Substitutions in an antibody Fv against Holospora ribosome-binding factor A

The target was ribosome-binding factor A from Holospora: MICPKKTQRKKKLEHLIHQEIAQVLHHVVCTEQSESSRMTVMKVCASEDLRKVNVFLHTNSSEKFNALRQKSGKIRFILANRINMRKIPEINLLPWIDEQIV

The starting Fv, with heavy (HC) and light (LC) chains each numbered sequentially: VH: QVQLQQSGGGSVKPGGSLKLSCSASGFTSSNYVMSWVRQTPEKRLEWVASMLLHNLAVYPDTVKGRFTISRDTVKNIVYLQMSSLRSEDTAMYYCVRTSKGSVYWGQGTTVTVSS VL: DVLLTQTPLSLPVSLGEQASISCRSSQSLEDYKGNNSLEWYLQKPGQSPKLLIYKASNRASGVPDRFSGSGSGTDFTLKISRVEAEDLGIYYCFQDSQYPYTFGGGTKLEIK

Predicted complex (target, then binder):
């Protein structure tokens, strides 16, 4: 999914989330499952009003993806503590769909 | 043998600071979620901090900004730095290691905040 | 925040009788797989709390089979089939479904 045009504030938010969220997601997967997780943050897109952020993930398992989606409240809570922000946006986890090669 | 040995408690006036220590043995603390849980004089239990994987820290609003959980990986010690202490922070503080179906609690350290 | 309400607050029983303790959650603790993020702890006098039950119904290692947990969603129960003297203390339920993590107010088990 294509991100909307970016302002300086959107770029800063997207970069900050991209830096931190991989470790947060890894923690959530590891503590909820006993197996190693292969998960990659492909892209982060903030909404115009900075209230929502779409995080596009590639995972090796739809089950792990669904587990992460149910934990979005925990993910947001951890990010709020780590980034020390009072207004952490709503975090939407979305599947990354590779482009088809023809 | 898993053991959690706590130290660093005491009495302090409101606005003061204390640093609690939790020395872990029998395991590497960075591989586990380590938490602080306190028990009030009324025997209520309250979660106050966790150090997650990747040195991620989380706190409830009641202590956020005043308490800091940290870890010394060389000494295998987990700390709780408490500042701006209030009378309602008076409690027995427990260090806790959590994992699925296996939880270890330290012996507890008393913190008293009074005029 | 998830509120856990335990009943009763105090539970006097005779040795050898069954005890039953309730924990009600203000929000469902059930995940997409049907697991419930609820634990039961016992704190004996002068000791640290000890895990009895995790995921609502699984006994922790070393916990006698007279302890059993049940329930799902918002309603959970801890049962002790035959109370022994070493079972005295305060029982707490605990949830780690959502931050902040919270405990029930406790149930004091007393021998008549």
């Amino acid at each position: 999914m294509i991100c909307p045009k970016k302002t300086q504030r959107k770029k800063k938010l997207e970069h900050l989330i991209h830096q931190e969220i991989a470790q947060v997601l890894h923690h959530v997967v590891c503590t909820e499952q006993s197996e190693s997780s292969r998960m990659t943050v492909m892209k982060v897109c903030a909404s115009e009003d900075l209230r929502k952020v779409n995080v596009f993930l590639h995972t090796n398992s739809s089950e792990k993806f669904n587990a992460l989606r149910q934990k979005s409240g925990k993910i947001r809570f951890i990010l709020a503590n780590r980034i020390n922000m009072r207004k952490i946006p709503e975090i939407n986890l979305l599947p990354w769909i590779d482009e088809q090669i023809v | 043998q898993v053991q959690l040995q706590q130290s660093g408690g005491g009495s302090v006036k409101p606005g003061g600071s204390l640093k609690l220590s939790c020395s872990a043995s029998g395991f590497t603390s960075s591989n586990y979620v380590m938490s602080w849980v306190r028990q009030t004089p009324e025997k209520r239990l309250e979660w106050v901090a966790s150090m997650l994987l990747h040195n991620l820290a989380v706190y409830p609003d009641t202590v956020k900004g005043r308490f800091t959980i940290s870890r010394d990986t060389v000494k295998n010690i987990v700390y709780l730095q408490m500042s701006s202490l209030r009378s309602e922070d008076t409690a027995m503080y427990y260090c806790v290691r959590t994992s699925k179906g296996s939880v270890y609690w330290g012996q507890g350290t008393t913190v008293t905040v009074s005029s | 925040d998830v509120l856990l309400t335990q009943t009763p607050l105090s539970l006097p029983v005779s040795l050898g009788e069954q005890a039953s303790i309730s924990c009600r959650s203000s929000q469902s603790l059930e995940d997409y797989k049907g697991n419930n993020s609820l634990e039961w702890y016992l704190q004996k006098p002068g000791q640290s709390p000890k895990l009895l039950i995790y995921k609502a119904s699984n006994r922790a290692s070393g916990v006698p089979d007279r302890f059993s947990g049940s329930g799902s969603g918002t309603d959970f129960t801890l049962k002790i089939s035959r109370v022994e003297a070493e079972d005295l203390g305060i029982y707490y339920c605990f949830q780690d479904s959502q931050y902040p993590y919270t405990f029930g107010g406790g149930t004091k088990l007393e021998i008549k």

All structures and effects on binding here came from prediction, so they are plausible estimates rather than measurements.

HC p.Leu56Met with HC p.Tyr59Arg, both in CDR-H2, was predicted to bind more tightly than the starting design. HC Leu56 had rested against target Val24, Ile78 and Arg82. Methionine kept these contacts and added target Gln23 and His27, suggesting that a longer, flexible side chain fitted this helical surface more fully. HC Arg59 retained tyrosine's backbone hydrogen bond to target Asn81, while HC Lys64 lost contact with that residue. Neither substitution was tested alone, and both entered the baseline.

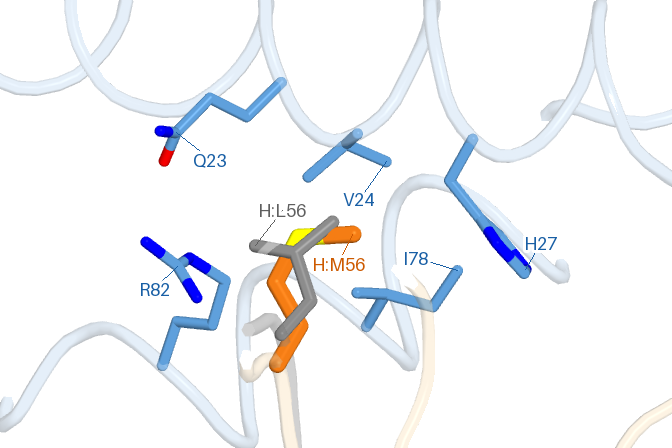
HC p.Leu56Met beside target Gln23, Val24, His27, Ile78 and Arg82, with the old side chain gray, the new orange and the target blue. Only one of the repeated predictions is pictured each time, with dashes for its possible hydrogen bonds; the description keeps to bonds found in a majority of the models.

The combination of HC p.Val33Pro, HC p.Leu52Phe and LC p.Glu30Asp ranked far lower and was not kept. HC Leu52 had lain against target His27 and Ile78, whereas HC Val33 only grazed target His27 and Thr31, and LC Glu30 only grazed target Gln70. The mutant had no reliable pose. Phenylalanine may have crowded the leucine's site, or proline may have distorted CDR-H1.

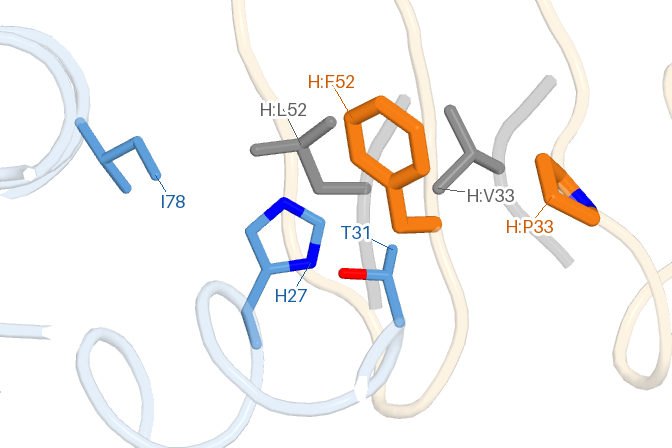
HC p.Leu52Phe and HC p.Val33Pro near target His27, Thr31 and Ile78.

Predicted affinity increased with LC p.Tyr32Val, LC p.Lys33Leu and LC p.Ser97Trp. In CDR-L1, valine kept the tyrosine's contacts with target Asn66 and Ala67 and its backbone hydrogen bond to target Gln70, trading packing on Glu63 for packing on Gln70. LC Lys33 had formed a salt bridge with target Glu63 in the starting design but had no stable partner in the baseline; leucine settled against target Glu63 and Ala67. In CDR-L3, tryptophan lay against target Gln70, where serine had merely brushed target Lys74. Together they probably covered this helix better with nonpolar surface, and all three joined the baseline.

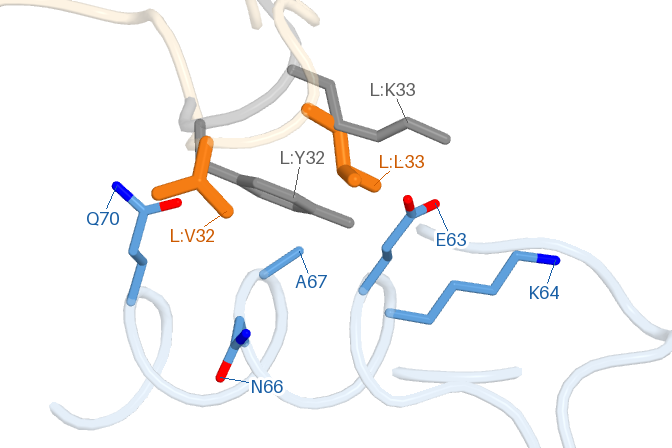
LC p.Tyr32Val and LC p.Lys33Leu beside target Glu63, Lys64, Asn66, Ala67 and Gln70.

HC p.His54Asn, LC p.Gln98Thr and LC p.Tyr101Leu left predicted binding essentially unchanged. Asparagine preserved the histidine's hydrogen bond to target His26 and contact with target Gln23, gaining a bond to the Gln23 backbone but no longer packing on His26. LC position 98 remained marginal, and leucine lost the hydrogen bond and packing that LC Tyr101 had made with target Lys74. New backbone hydrogen bonds joined HC Leu53 to target His27 and LC Trp97 to target Lys71. Gains may have offset losses, and the baseline stood.

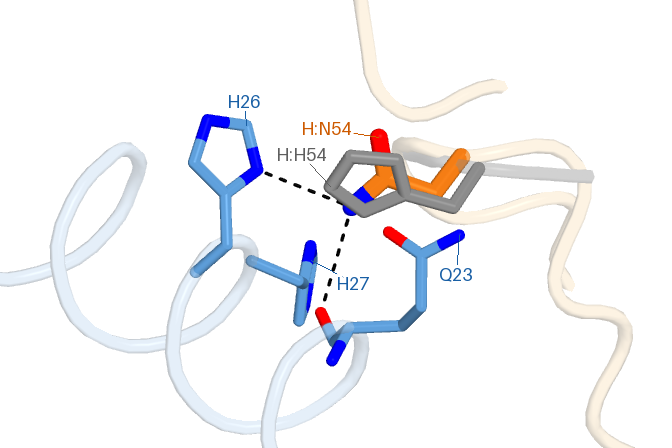
HC p.His54Asn beside target Gln23, His26 and His27.

HC p.Leu53Ile with LC p.Asp31His was predicted to bind much more weakly and was dropped. HC Leu53 had contacted target His27 and Thr31, while LC Asp31 sat at the edge of target Ala67 and Gln70. No dependable complex emerged. Isoleucine's branch near the backbone might have fitted poorly, or the aspartate might have been supporting its loop.

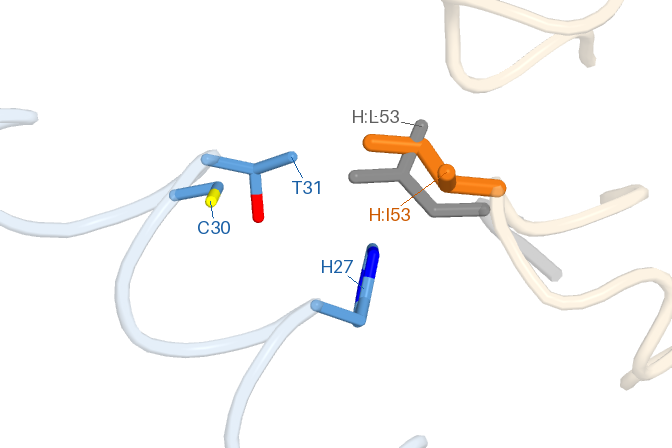
HC p.Leu53Ile, overlaid on the baseline pose, near target His27, Cys30 and Thr31.

Pairing HC p.Leu53Arg with LC p.Val32Ile also lowered predicted affinity sharply, so neither was retained. Arginine introduced a charge where leucine had covered target His27 and Thr31, and isoleucine enlarged a residue already touching target Asn66, Ala67 and Gln70. The charge was the more drastic change, but with the pose unresolved its role remained an inference.

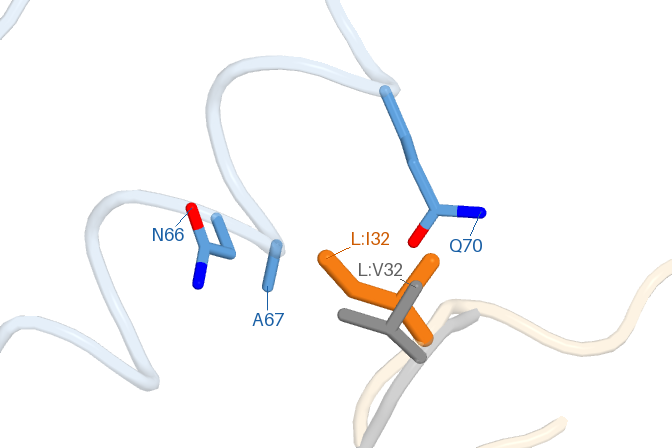
LC p.Val32Ile, overlaid on the baseline pose, near target Asn66, Ala67 and Gln70.

A mutant carrying LC p.Ser37Ala and LC p.Tyr101Lys ranked far below the baseline and could not be placed with confidence. LC Ser37 had only skimmed target Lys71, whereas LC Tyr101 had hydrogen-bonded to target Lys74. Since the earlier mutant with leucine had tolerated losing that bond, repulsion between two lysines was a likelier explanation than the lost bond alone.

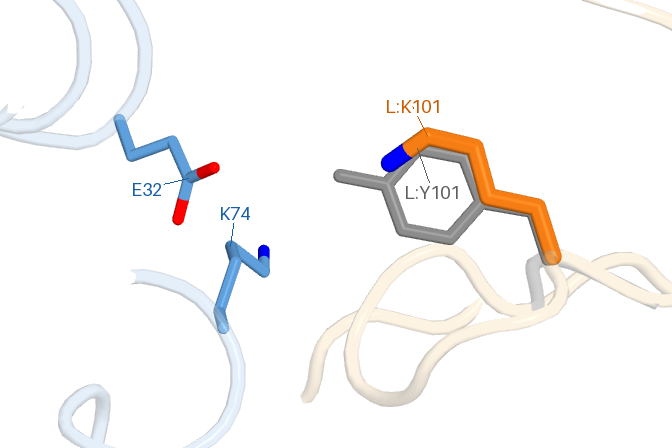
LC p.Tyr101Lys, overlaid on the baseline pose, near target Glu32 and Lys74.

With HC p.Ala57Ser, LC p.Ser37Asp and LC p.Gln98Thr, the ranking was about the same. HC position 57 and LC position 98 stayed peripheral, near target Asn81 and Lys74 respectively. LC Asp37 turned a faint contact with target Lys71 into a salt bridge, but also approached target Glu32. Attraction and repulsion may have cancelled, and the baseline was kept.

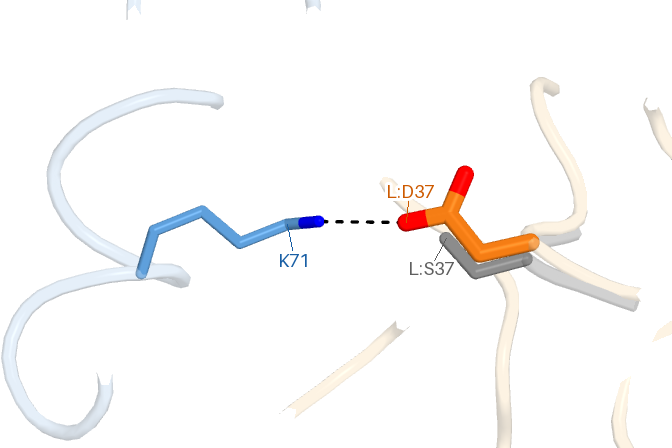
LC p.Ser37Asp beside target Lys71.

HC p.Leu53Arg, LC p.Asp31Pro and LC p.Tyr99Val together were predicted to weaken binding greatly and were discarded. LC Tyr99 had spanned target Lys74, Phe77 and Ile78, a patch valine was probably too small to cover. Proline could have constrained CDR-L1, and arginine again replaced the leucine against target His27 and Thr31. No trustworthy pose was available to separate these possibilities.

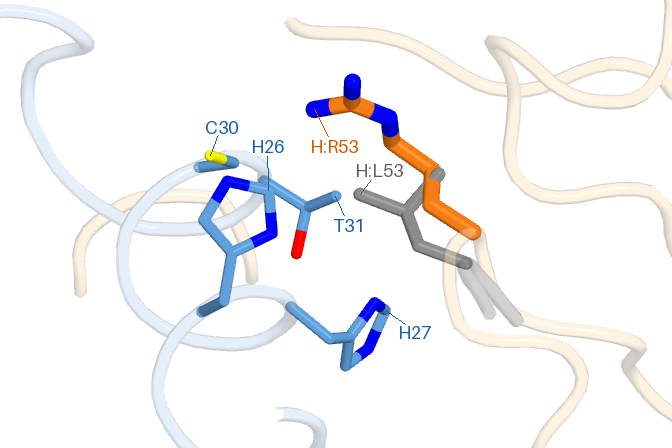
HC p.Leu53Arg, overlaid on the baseline pose, near target His26, His27, Cys30 and Thr31.

HC p.Arg59Leu plus LC p.Ser37Leu was predicted to bind far worse, with no convincing pose, and the baseline stayed. In the baseline, HC Arg59 only grazed target Phe77 and Asn81, and LC Ser37 only grazed target Lys71. Such light contacts did not explain the size of the loss.

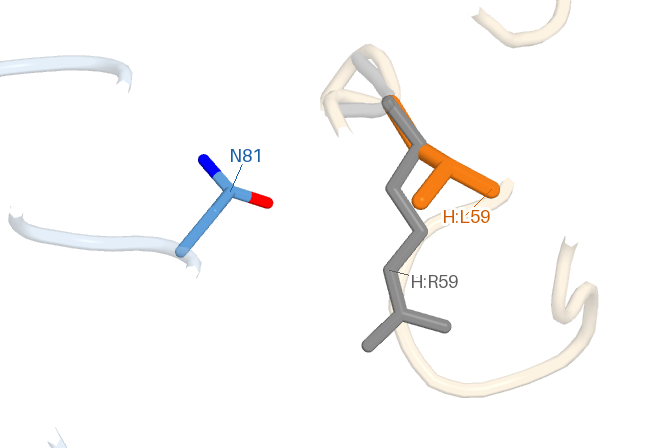
HC p.Arg59Leu, overlaid on the baseline pose, near target Asn81.

Predicted affinity fell steeply for HC p.Leu52Phe with LC p.Ser37Asn, and both were set aside. The binding mode was again uncertain. Asparagine resembled the aspartate already tolerated near target Lys71, though it lacked the charge. Phenylalanine had now appeared in two much poorer mutants, hinting that the site against target His27 and Ile78 did not suit a ring.

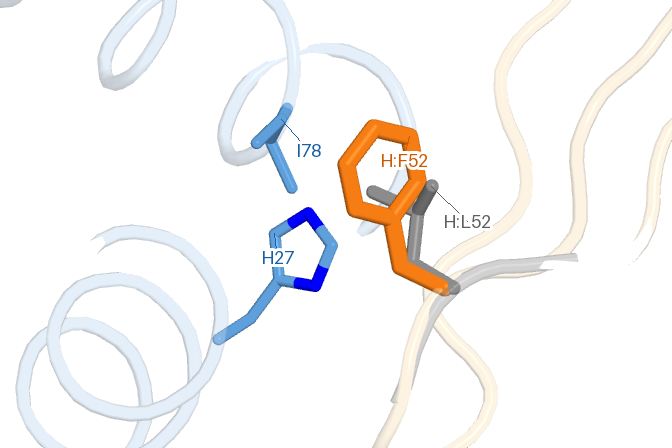
HC p.Leu52Phe, overlaid on the baseline pose, near target His27 and Ile78.

LC p.Leu33Asn with LC p.Asp96Tyr ranked much lower and was not adopted. The Fv took a different pose. LC Leu33 had covered target Glu63 and Ala67, but asparagine only brushed target Cys45, Ala46, Ser47 and Asn54. LC Asp96 had made a backbone hydrogen bond to target Lys74, whereas tyrosine lay against target Ile97. Losing a nonpolar contact and a negative charge near that lysine may have destabilized the original arrangement.

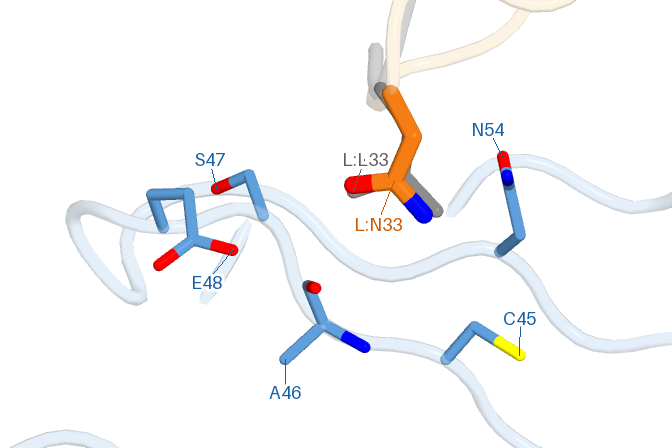
LC p.Leu33Asn, with the old binder overlaid on the new pose, near target Cys45, Ala46, Ser47, Glu48 and Asn54.

HC p.Leu53Ala, HC p.Lys100Tyr and LC p.Tyr101Phe were predicted to bind much more weakly, so none was carried forward. HC Lys100, in CDR-H3, had lain along target Thr31 and Glu32 and hydrogen-bonded to the backbone of target Gln33. Tyrosine removed its charge near the glutamate, alanine shortened the side chain facing target His27 and Thr31, and phenylalanine removed a hydroxyl near target Lys74. Without a credible pose, blame could not be apportioned.

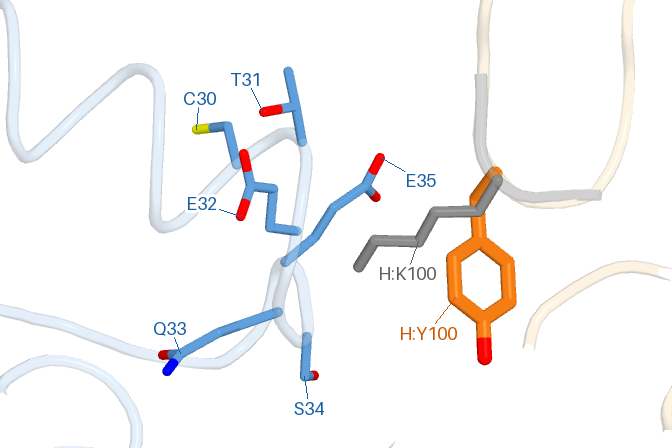
HC p.Lys100Tyr, overlaid on the baseline pose, near target Cys30 through Glu35.

The mutant with HC p.Val58Ile, LC p.Asp96Tyr and LC p.Tyr101Ser ranked far lower and did not replace the baseline. Its placement was unreliable. HC Val58 had fitted against target Phe77, Ile78 and Asn81, where extra bulk may have been unwelcome. Both LC substitutions altered partners of target Lys74, possibly leaving it poorly supported.

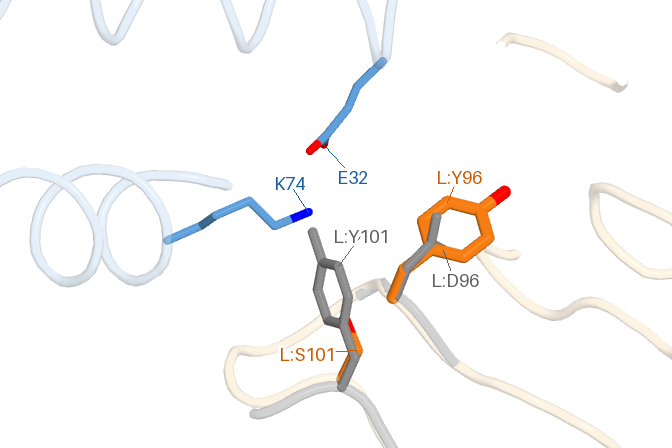
LC p.Asp96Tyr and LC p.Tyr101Ser, overlaid on the baseline pose, near target Glu32 and Lys74.

For HC p.Leu52Ile with LC p.Asp31Gly, predicted affinity decreased greatly, and the pair was dropped. No well-defined complex was obtained. Isoleucine changed the shape presented to target His27 and Ile78 without changing size, while glycine may have loosened CDR-L1 near target Ala67 and Gln70. Both positions had appeared only in much poorer mutants, so either could have been responsible.

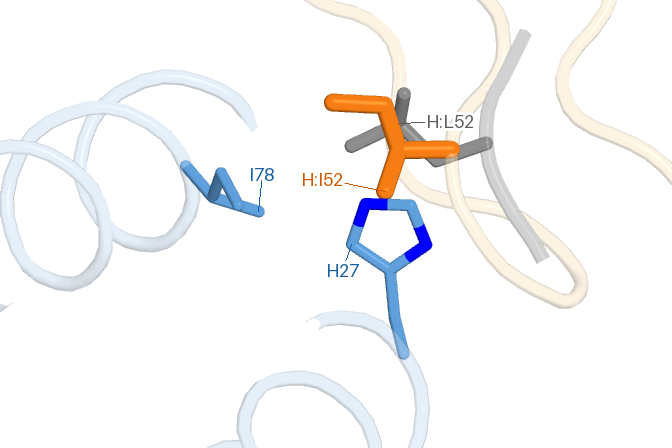
HC p.Leu52Ile, overlaid on the baseline pose, near target His27 and Ile78.

HC p.Leu53Tyr with LC p.Leu33His was predicted to bind worse, and the baseline was retained. Tyrosine kept the leucine's contacts with target His27 and Thr31 and added Cys30, so this site could accommodate a ring. Histidine, however, only skimmed target Glu63 and Ala67, and LC Val32 lost target Asn66. Looser CDR-L1 packing plausibly outweighed the added contact.

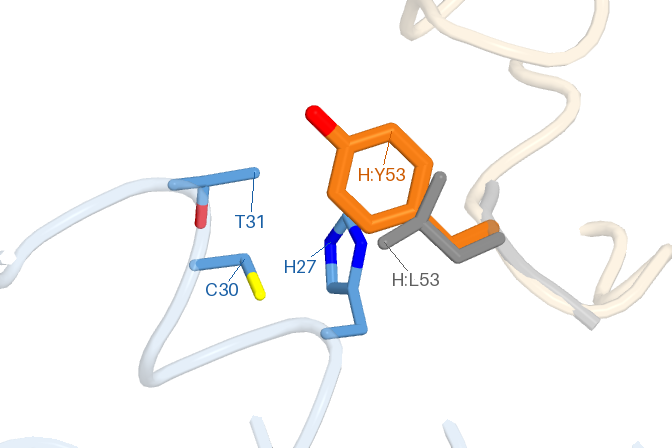
HC p.Leu53Tyr beside target His27, Cys30 and Thr31.

The best design combined HC p.Leu56Met and p.Tyr59Arg with LC p.Tyr32Val, p.Lys33Leu and p.Ser97Trp. It ranked far above the start, with a moderately confident predicted interface.

Its sequence was: VH: QVQLQQSGGGSVKPGGSLKLSCSASGFTSSNYVMSWVRQTPEKRLEWVASMLLHNMAVRPDTVKGRFTISRDTVKNIVYLQMSSLRSEDTAMYYCVRTSKGSVYWGQGTTVTVSS VL: DVLLTQTPLSLPVSLGEQASISCRSSQSLEDVLGNNSLEWYLQKPGQSPKLLIYKASNRASGVPDRFSGSGSGTDFTLKISRVEAEDLGIYYCFQDWQYPYTFGGGTKLEIK

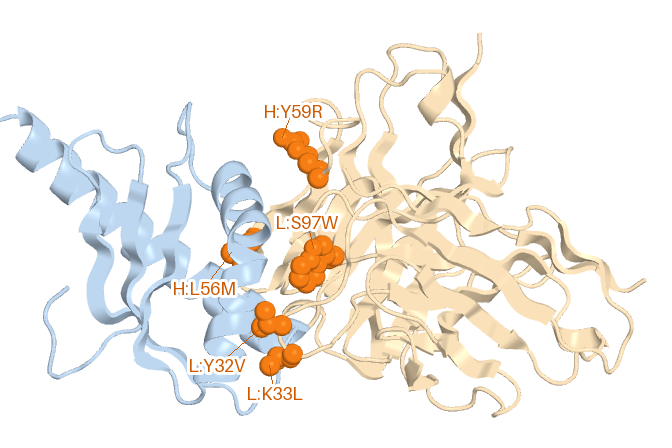
The whole final complex, with the target pale blue, the binder pale orange and side chains differing from the start as orange spheres.

The predictions favored nonpolar coverage of the target's helices. HC Leu52, Leu53, Met56 and Val58 covered the surface around target Val24, His27, Thr31, Phe77 and Ile78, with the aromatic HC Trp47 and LC Tyr99 also meeting Phe77. Along target Glu63 to Gln70, the preferred set was a compact valine at LC 32, leucine at LC 33 and tryptophan at LC 97. Polar contacts completed the interface: histidine or asparagine at HC 54 for target His26, HC Lys100 beside target Glu32 and Gln33, and LC Asp96 and Tyr101 at target Lys74, although that tyrosine appeared replaceable.

The predictions argued against replacing HC Leu52, HC Leu53 or LC Asp31, putting polar residues at LC 33 or tyrosine at LC 96, and placing a positive charge at LC 101. Every mutant carried several substitutions, so these preferences remained provisional for any single position.